# A helical minibinder against a DUF1934 domain-containing protein

A site built largely from beta strands poses a chemical problem: a binder must cover its exposed hydrophobic side chains without burying nearby charged groups unpaired. Here the target was a DUF1934 domain-containing protein from Aerococcus, and the binder was a 67-residue helical miniprotein. Every structure and outcome described here was predicted by a model, and none was measured.

Target sequence: MSKGKQAVHVNLRNRISQAGSKEDLQLNSQGAYFRLGEKHYLEYQEEQADQAPAQVRVKVDLKAGRALIQRRTAEGAMRLPLVVGQAIPTHYQVGAYRIPMTVELKSLNHDFGTDKGSLRLVYEISGLDDQPIRHELKLHYHAEIV

Starting binder: DEAEEIIREAEKFLISAALQSPRAFSPKEQEALRRLLERMSDYPGDPVVAELYRALQRVLERIEAAQ

Computed backbone of the complex, before any changes:
Amino acid sequence: MSKGKQAVHVNLRNRISQAGSKEDLQLNSQGAYFRLGEKHYLEYQEEQADQAPAQVRVKVDLKAGRALIQRRTAEGAMRLPLVVGQAIPTHYQVGAYRIPMTVELKSLNHDFGTDKGSLRLVYEISGLDDQPIRHELKLHYHAEIV
Amino acid sequence: DEAEEIIREAEKFLISAALQSPRAFSPKEQEALRRLLERMSDYPGDPVVAELYRALQRVLERIEAAQ
């Protein structure tokens, strides 16, 4: 574990819906929590069937009231800048091609602590002229070493 | 035009596949993806179509492996 990073166990729940279709993903992962100034970082892996885990970093800047999710898989890298009530242009990088999309944060709730914490993000992702994909992401973490 | 339409459809599938489980794709959606890949093969010289084609082939492989 890098200096300054706290090894944590992460419980993730993500409720995903589009046009009435719904999914509920829940998993547990090893990760890291750390704080740099007023910014909080949570890193974890999402296990996936038949491929390497997705690598995720969630950054929360409480003073700025914004967050950033970066998710990388073998297929591509997704960047989700999150500001409550603001639809922000961003992209999904697939090889050399950048797929344009928009993300809007609907709510952010947090309780960050040294030994444990939680984060809830509700956001919508949309491509061009498409129905938004709604996510309710709940993350809970606690220190691995007791 | 048709290439533009194909690219937009590919983008929608790729975003959805990045955000949803392979098991979330219905038989109807899987068939739509297979038909899209067939249409994309009609544009072998378009570098954007070619790159998205390869990415969607990997998506289909994941979906089929999860069956």

At the start, binder helix 1 lay across the target's Tyr92, Tyr97, Ile99 and Met101, with its Leu19 against the target's Met78, Ile125, Ile133 and His135. Helix 3 also touched target Tyr97 and reached target Glu75. Each design was made from the best one so far, the incumbent, and compared with it.

## Helix 3 and the end of helix 1

The first design combined Q20R and E51I. Binder Gln20, in the loop after helix 1, had grazed the target's Ile16, Gln18, Glu23 and Ile133. Glu51, in helix 3, had rested against target Gly95 and Ala96, hydrogen-bonding to the latter's backbone. When it came to this pair, predicted binding got far better, and the design became the incumbent. Arg20 made only light contact, while Ile51 settled against target Val94 and Tyr97. Replacing a carboxylate with hydrocarbon plausibly suited that nonpolar patch, although neither edit was tested alone.

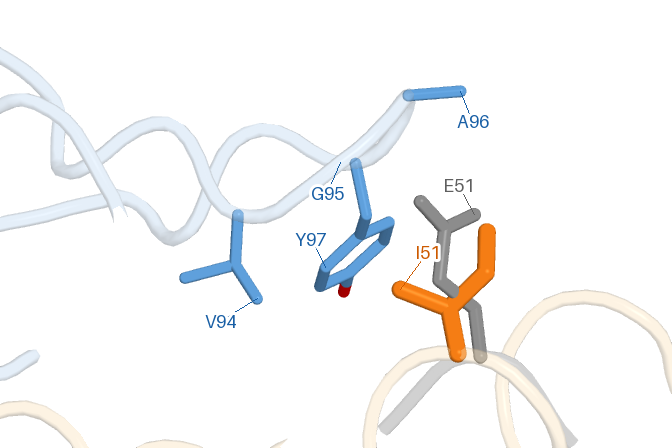
E51I beside target Val94, Gly95, Ala96 and Tyr97, with the old side chain in gray, the new one in orange and target residues in blue. Only one of the repeated predictions is pictured each time, with dashes for its possible hydrogen bonds; some don't hold up in repeat predictions, and the text doesn't count them.

Next came S16A, removing a helix 1 serine that had hydrogen-bonded to target Gln18. The thing to know about this edit is that it strengthened the modelled interaction, so it joined Q20R and E51I in the incumbent. Ala16 only brushed target Gln18 and Ile133, but binder Arg20 now hydrogen-bonded to target Gln18 and Ser21, and binder Ser21 gained a hydrogen bond to target Glu23. Alanine probably steadied the helix and let the following loop settle.

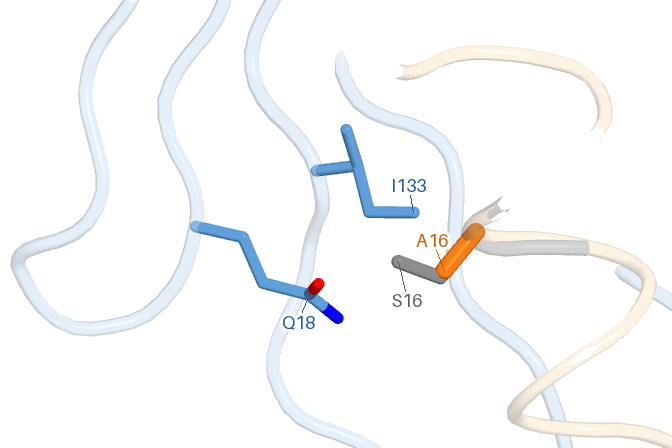
S16A near target Gln18 and Ile133.

A18P changed a helix 1 alanine that had touched target Tyr92 and made a backbone hydrogen bond to target Arg71. The predicted effect on affinity was strongly detrimental. Pro18 kept both contacts, but the loop's newly gained hydrogen bonds disappeared, while binder Arg20 paired with target Glu23 instead. Proline lacks a backbone NH and may have distorted the end of the helix.

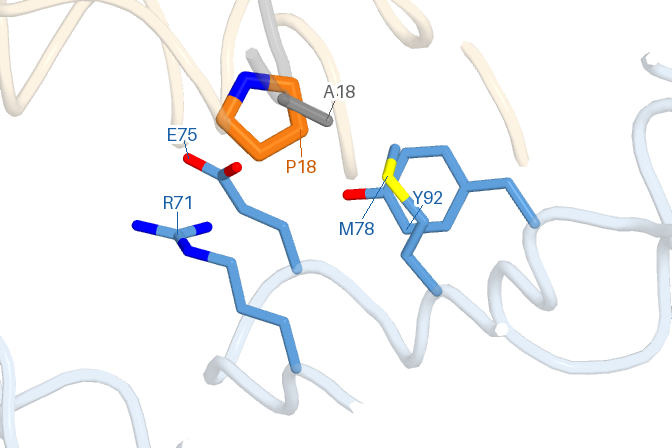
A18P with target Arg71, Glu75, Met78 and Tyr92.

Another design paired A16P with I51V. Binder Ala16 had skimmed target Gln18 and Ile133, and Ile51 had covered target Val94 and Tyr97. What the pair produced was weaker predicted binding. Pro16 pressed against Ile133, Val51 reached Val94 but no longer Tyr97, and the binder's loop lost hydrogen bonds. Either helix strain or the shorter side chain at 51 could have been responsible.

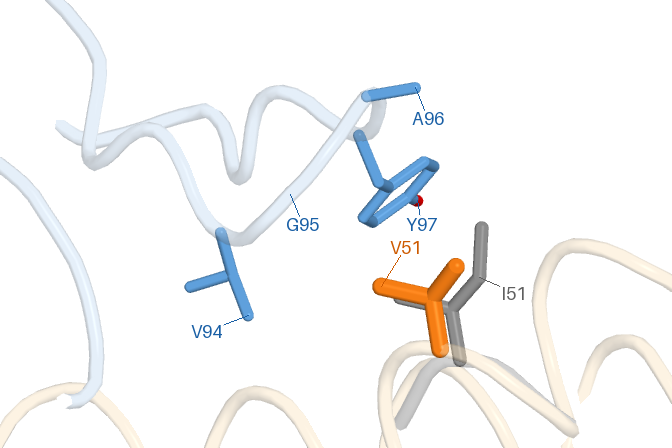
I51V beside target Val94, Gly95, Ala96 and Tyr97.

A18P was then combined with A24S. Binder Ala18 had engaged target Arg71 and Tyr92, and Ala24, in the loop, had leaned on target Glu23. With these edits, predicted binding got far worse. Ser24 hydrogen-bonded to Glu23, but Pro18 lost the Arg71 bond, and binder Leu19 slipped off target Ile125 and Ile133. Since A18P alone had also fared very poorly, proline was the likely cause.

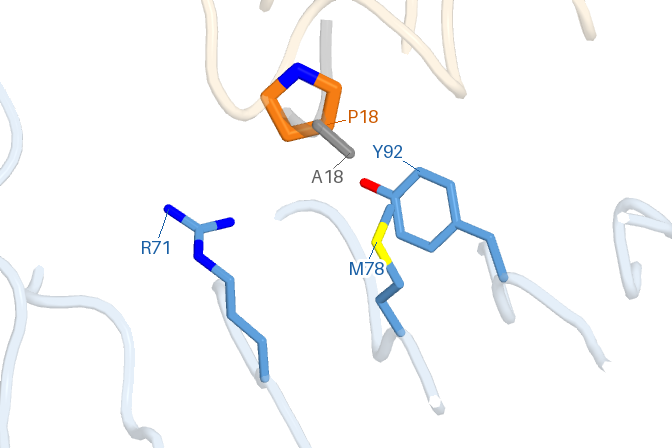
A18P with target Arg71, Met78 and Tyr92.

## The middle of the interface and its supporting loop

I15V and A65K came together. Binder Ile15, in helix 1, had sat on target Ile99 and Met101, while Ala65, near the end of helix 3, had just reached target Asp50. The pair weakened the computed interaction. Lys65 formed a salt bridge with Asp50. Val15 met target Tyr92, Met101 and Leu128 but left Ile99, and binder Leu19 lost target Ile133. A new ion pair at the edge apparently could not offset the altered central packing.

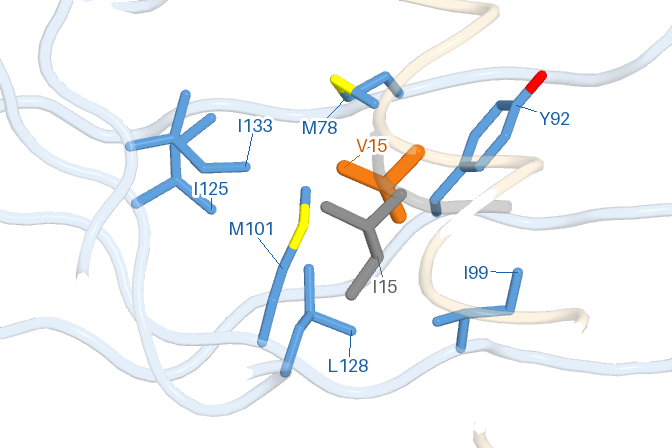
I15V among target Met78, Tyr92, Ile99, Met101, Ile125, Leu128 and Ile133.

The following design paired I15V with V48I. Binder Ile15 had contacted target Ile99 and Met101, and Val48, in helix 3, had touched target Tyr97. The expected effect on affinity was detrimental. Ile48 stayed on Tyr97, while Val15 shifted as before, and again Leu19 lost target Ile133 and Arg20 lost its hydrogen bonds to target Gln18 and Ser21. The repetition suggested that shortening residue 15 had reseated helix 1.

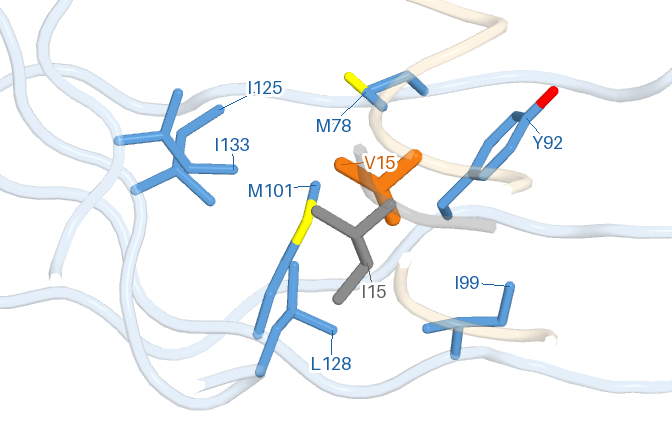
I15V among target Tyr92, Ile99, Met101, Leu128 and Ile133.

G45D altered the binder's loop before helix 3, where Gly45 had made no lasting contact with the target. It produced much weaker predicted binding. Asp45 did not engage the target either, so contacts did not explain the result. Glycine can adopt backbone angles that other residues find costly, and this turn may have needed them.

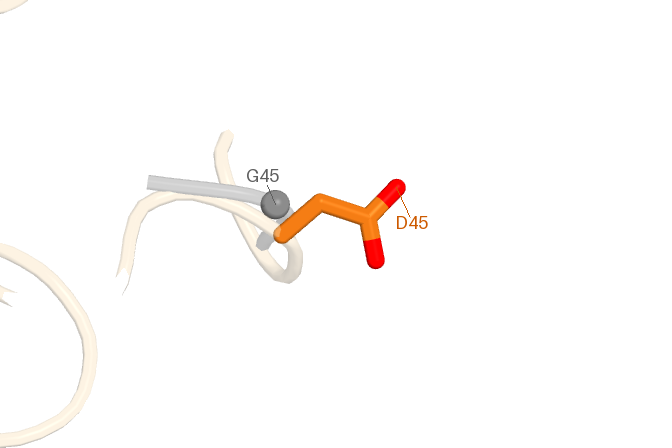
G45D, with no target residue near enough to be drawn.

V48I was then tried alone, enlarging the binder valine that lay against target Tyr97. Here, predicted binding stayed about where it was, and the incumbent was retained. Ile48 kept the same contact, so its extra carbon seemed to add little. This also pointed to I15V as the costly edit when the two were combined.

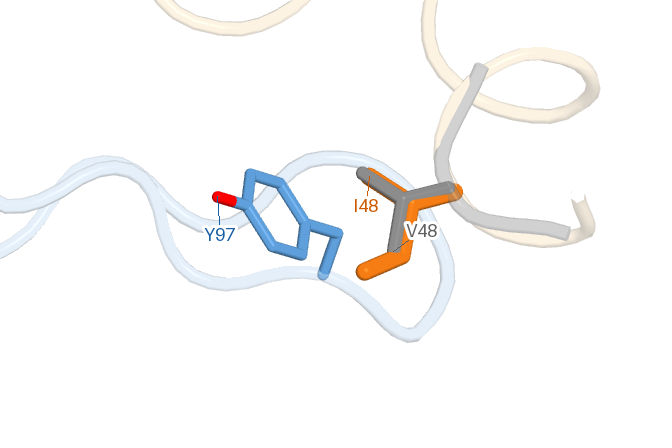
V48I beside target Tyr97.

I15M and V48S changed the binder's isoleucine on target Ile99 and Met101 and its valine on target Tyr97. Together they greatly weakened the modelled interaction. Met15 kept Met101 but traded Ile99 for target Ser126 and Gly127. Ser48 still touched Tyr97, while binder Ile51 lost target Val94. A flexible methionine might have fitted poorly, and serine offered less hydrophobic cover, but their effects could not be separated.

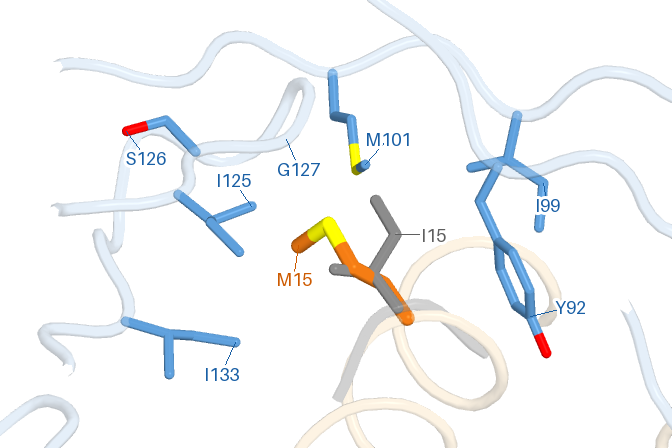
I15M among target Tyr92, Ile99, Met101, Ile125, Ser126, Gly127 and Ile133.

## The rim of the site and the flanks of the helices

A16W put a large aromatic ring where binder Ala16 had lightly touched target Gln18 and Ile133. Its predicted effect on affinity was detrimental. Trp16 made no more than the same glancing contacts. Binder Lys12 gained a salt bridge with target Asp130, but hydrogen bonds from the binder's loop to target Gln18 and Glu23 were lost. The ring apparently found no pocket and unsettled its neighbours.

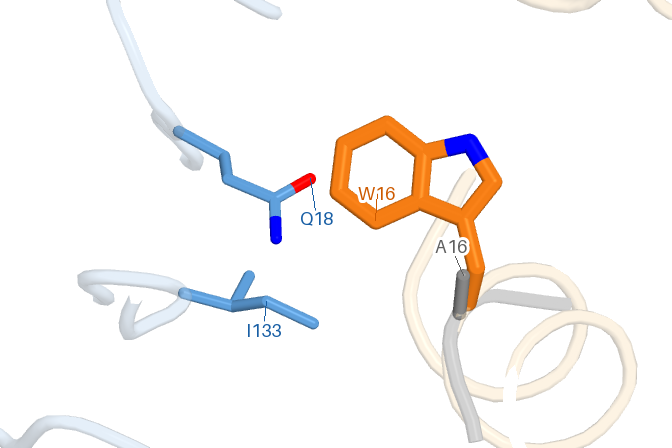
A16W near target Gln18 and Ile133.

K12Y and V48Y replaced binder Lys12, which had lain against target Asp129, and Val48, against target Tyr97. What these tyrosines produced was weaker computed binding. Tyr12 touched target Gln18 and Asp130. Tyr48 remained on Tyr97, but binder Ile51 no longer reached it. Crowding at Tyr97 or the loss of a positive charge beside an acidic loop could each have contributed.

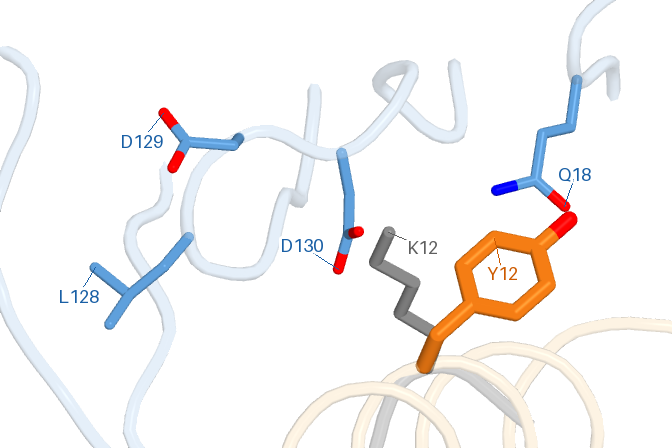
K12Y with target Gln18, Leu128, Asp129 and Asp130.

S41K changed a serine in binder helix 2 that had no persistent target contact. With this edit, predicted binding stayed roughly level, and it was not carried forward. Lys41 also stayed clear of the target. Binder Ser21 lost a hydrogen bond to target Glu23, and Arg62 lost its packing against target Glu75, suggesting that neither contact was decisive.

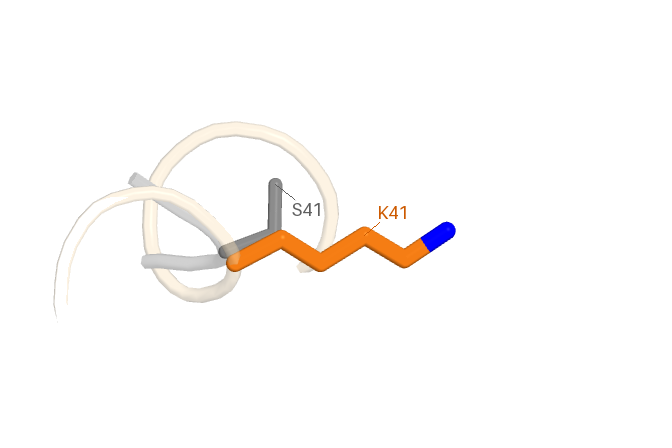
S41K, with no target residue near enough to be drawn.

I51W and A55K both enlarged helix 3 residues. Binder Ile51 had covered target Val94 and Tyr97, and Ala55 had grazed target Glu75 and Val94. The pair severely weakened the predicted interaction. The model could not place this binder reliably, so no new contacts could be read. The added bulk may have held helix 3 away from the target, though neither edit could be singled out.

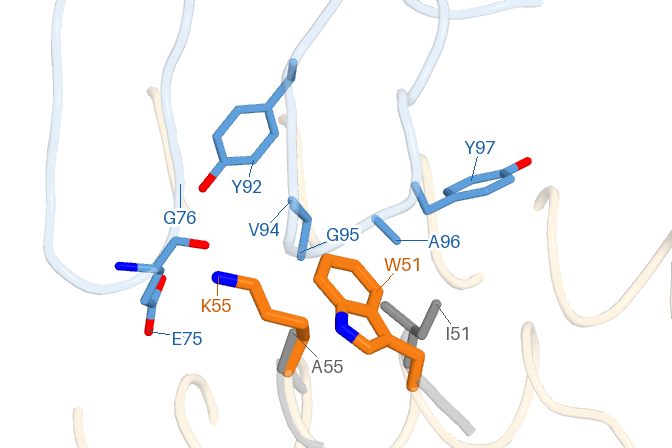
I51W and A55K laid onto the incumbent's pose, near target Glu75, Tyr92, Val94, Gly95, Ala96 and Tyr97.

L14K was paired with R62Q. Binder Leu14, in helix 1, had rested on target Ile99, and Arg62, in helix 3, had formed a salt bridge with target Glu75. The expected effect on affinity was strongly detrimental. Again the model gave no trustworthy arrangement of the complex. Placing a charge on a hydrophobic surface and removing an ion pair were both plausible causes.

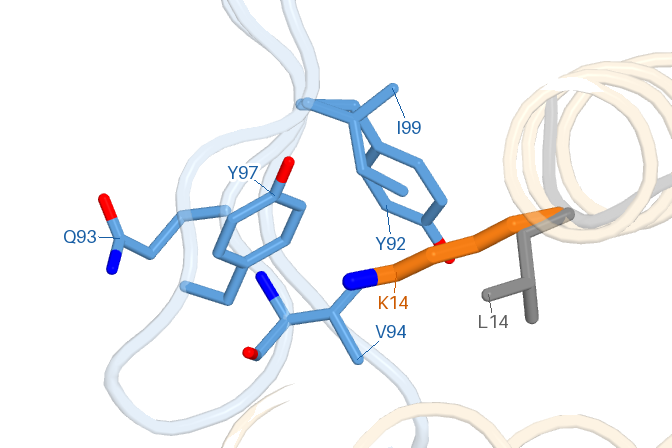
L14K laid onto the incumbent's pose, near target Tyr92, Gln93, Val94, Tyr97 and Ile99.

K12R and A16G changed binder Lys12, against target Asp129, and Ala16, at the fringe of target Gln18 and Ile133. They produced weaker modelled binding. Arg12 formed a salt bridge with Asp129, but Gly16 lost touch with the target, and binder Arg20 and Ser21 lost hydrogen bonds. Glycine may have loosened the helix, although its effect was not isolated.

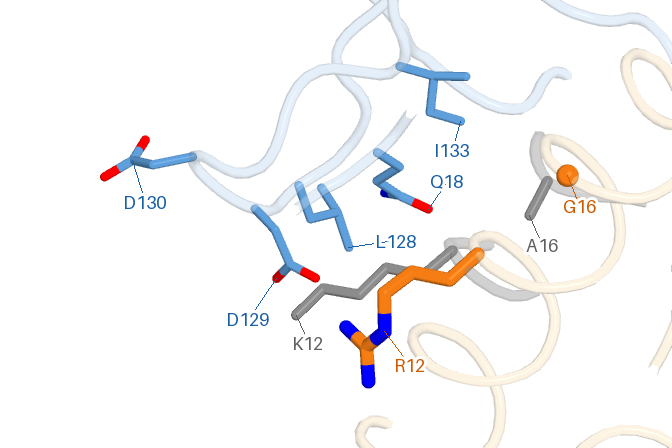
K12R and A16G with target Gln18, Leu128, Asp129, Asp130 and Ile133.

R58N and A65K altered helix 3, where binder Arg58 had brushed target Glu75 and Ala65 had brushed target Asp50. When it came to these edits, predicted binding was essentially unchanged, and the incumbent stayed. Both new residues made similarly faint contacts, and this time Lys65 formed no salt bridge. These positions were probably too peripheral to matter much.

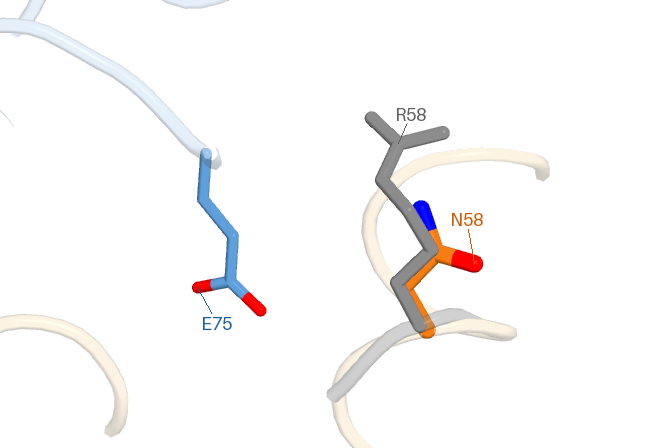
R58N near target Glu75.

## The interface as a whole

The best design was the second, carrying S16A, Q20R and E51I, and it was predicted to bind far better than the start, with a confidently modelled interface.

Final binder: DEAEEIIREAEKFLIAAALRSPRAFSPKEQEALRRLLERMSDYPGDPVVAILYRALQRVLERIEAAQ

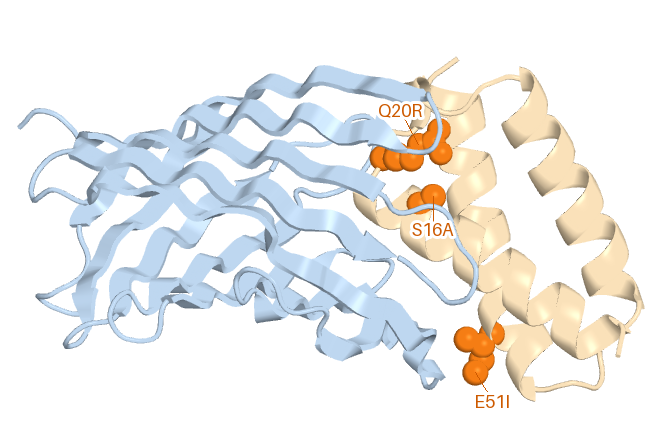
The final complex, with the target in pale blue, the binder in pale orange and the side chains changed from the start as orange spheres.

The predictions favored continuous cover of the target's hydrophobic strands by medium-sized aliphatic side chains. Binder Leu14 and Ile15 covered target Ile99, Ile15 also met Met101, and Leu19 lay among target Met78, Ile125, Ile133 and His135. Around target Tyr97, they favored valine or isoleucine at binder position 48 and isoleucine at 51, alongside Leu52. The evidence for positions 14, 15 and 51 came from paired edits, and Leu19 and Leu52 were never varied.

They also favored alanine at binder positions 16 and 18 and glycine at 45, probably to preserve backbone shape. At the polar rim, the best design paired binder Glu11 with target Tyr97, Arg20 with target Gln18 and Ser21, and Arg62 with target Glu75.

The predictions argued against proline late in helix 1, aspartate at 45 and tryptophan at 16 and, less certainly, against valine or methionine at 15, a charge at 14, and large aromatics at 48 or 51. Extra salt bridges at the rim did not rescue designs whose central packing or loop contacts had been disturbed.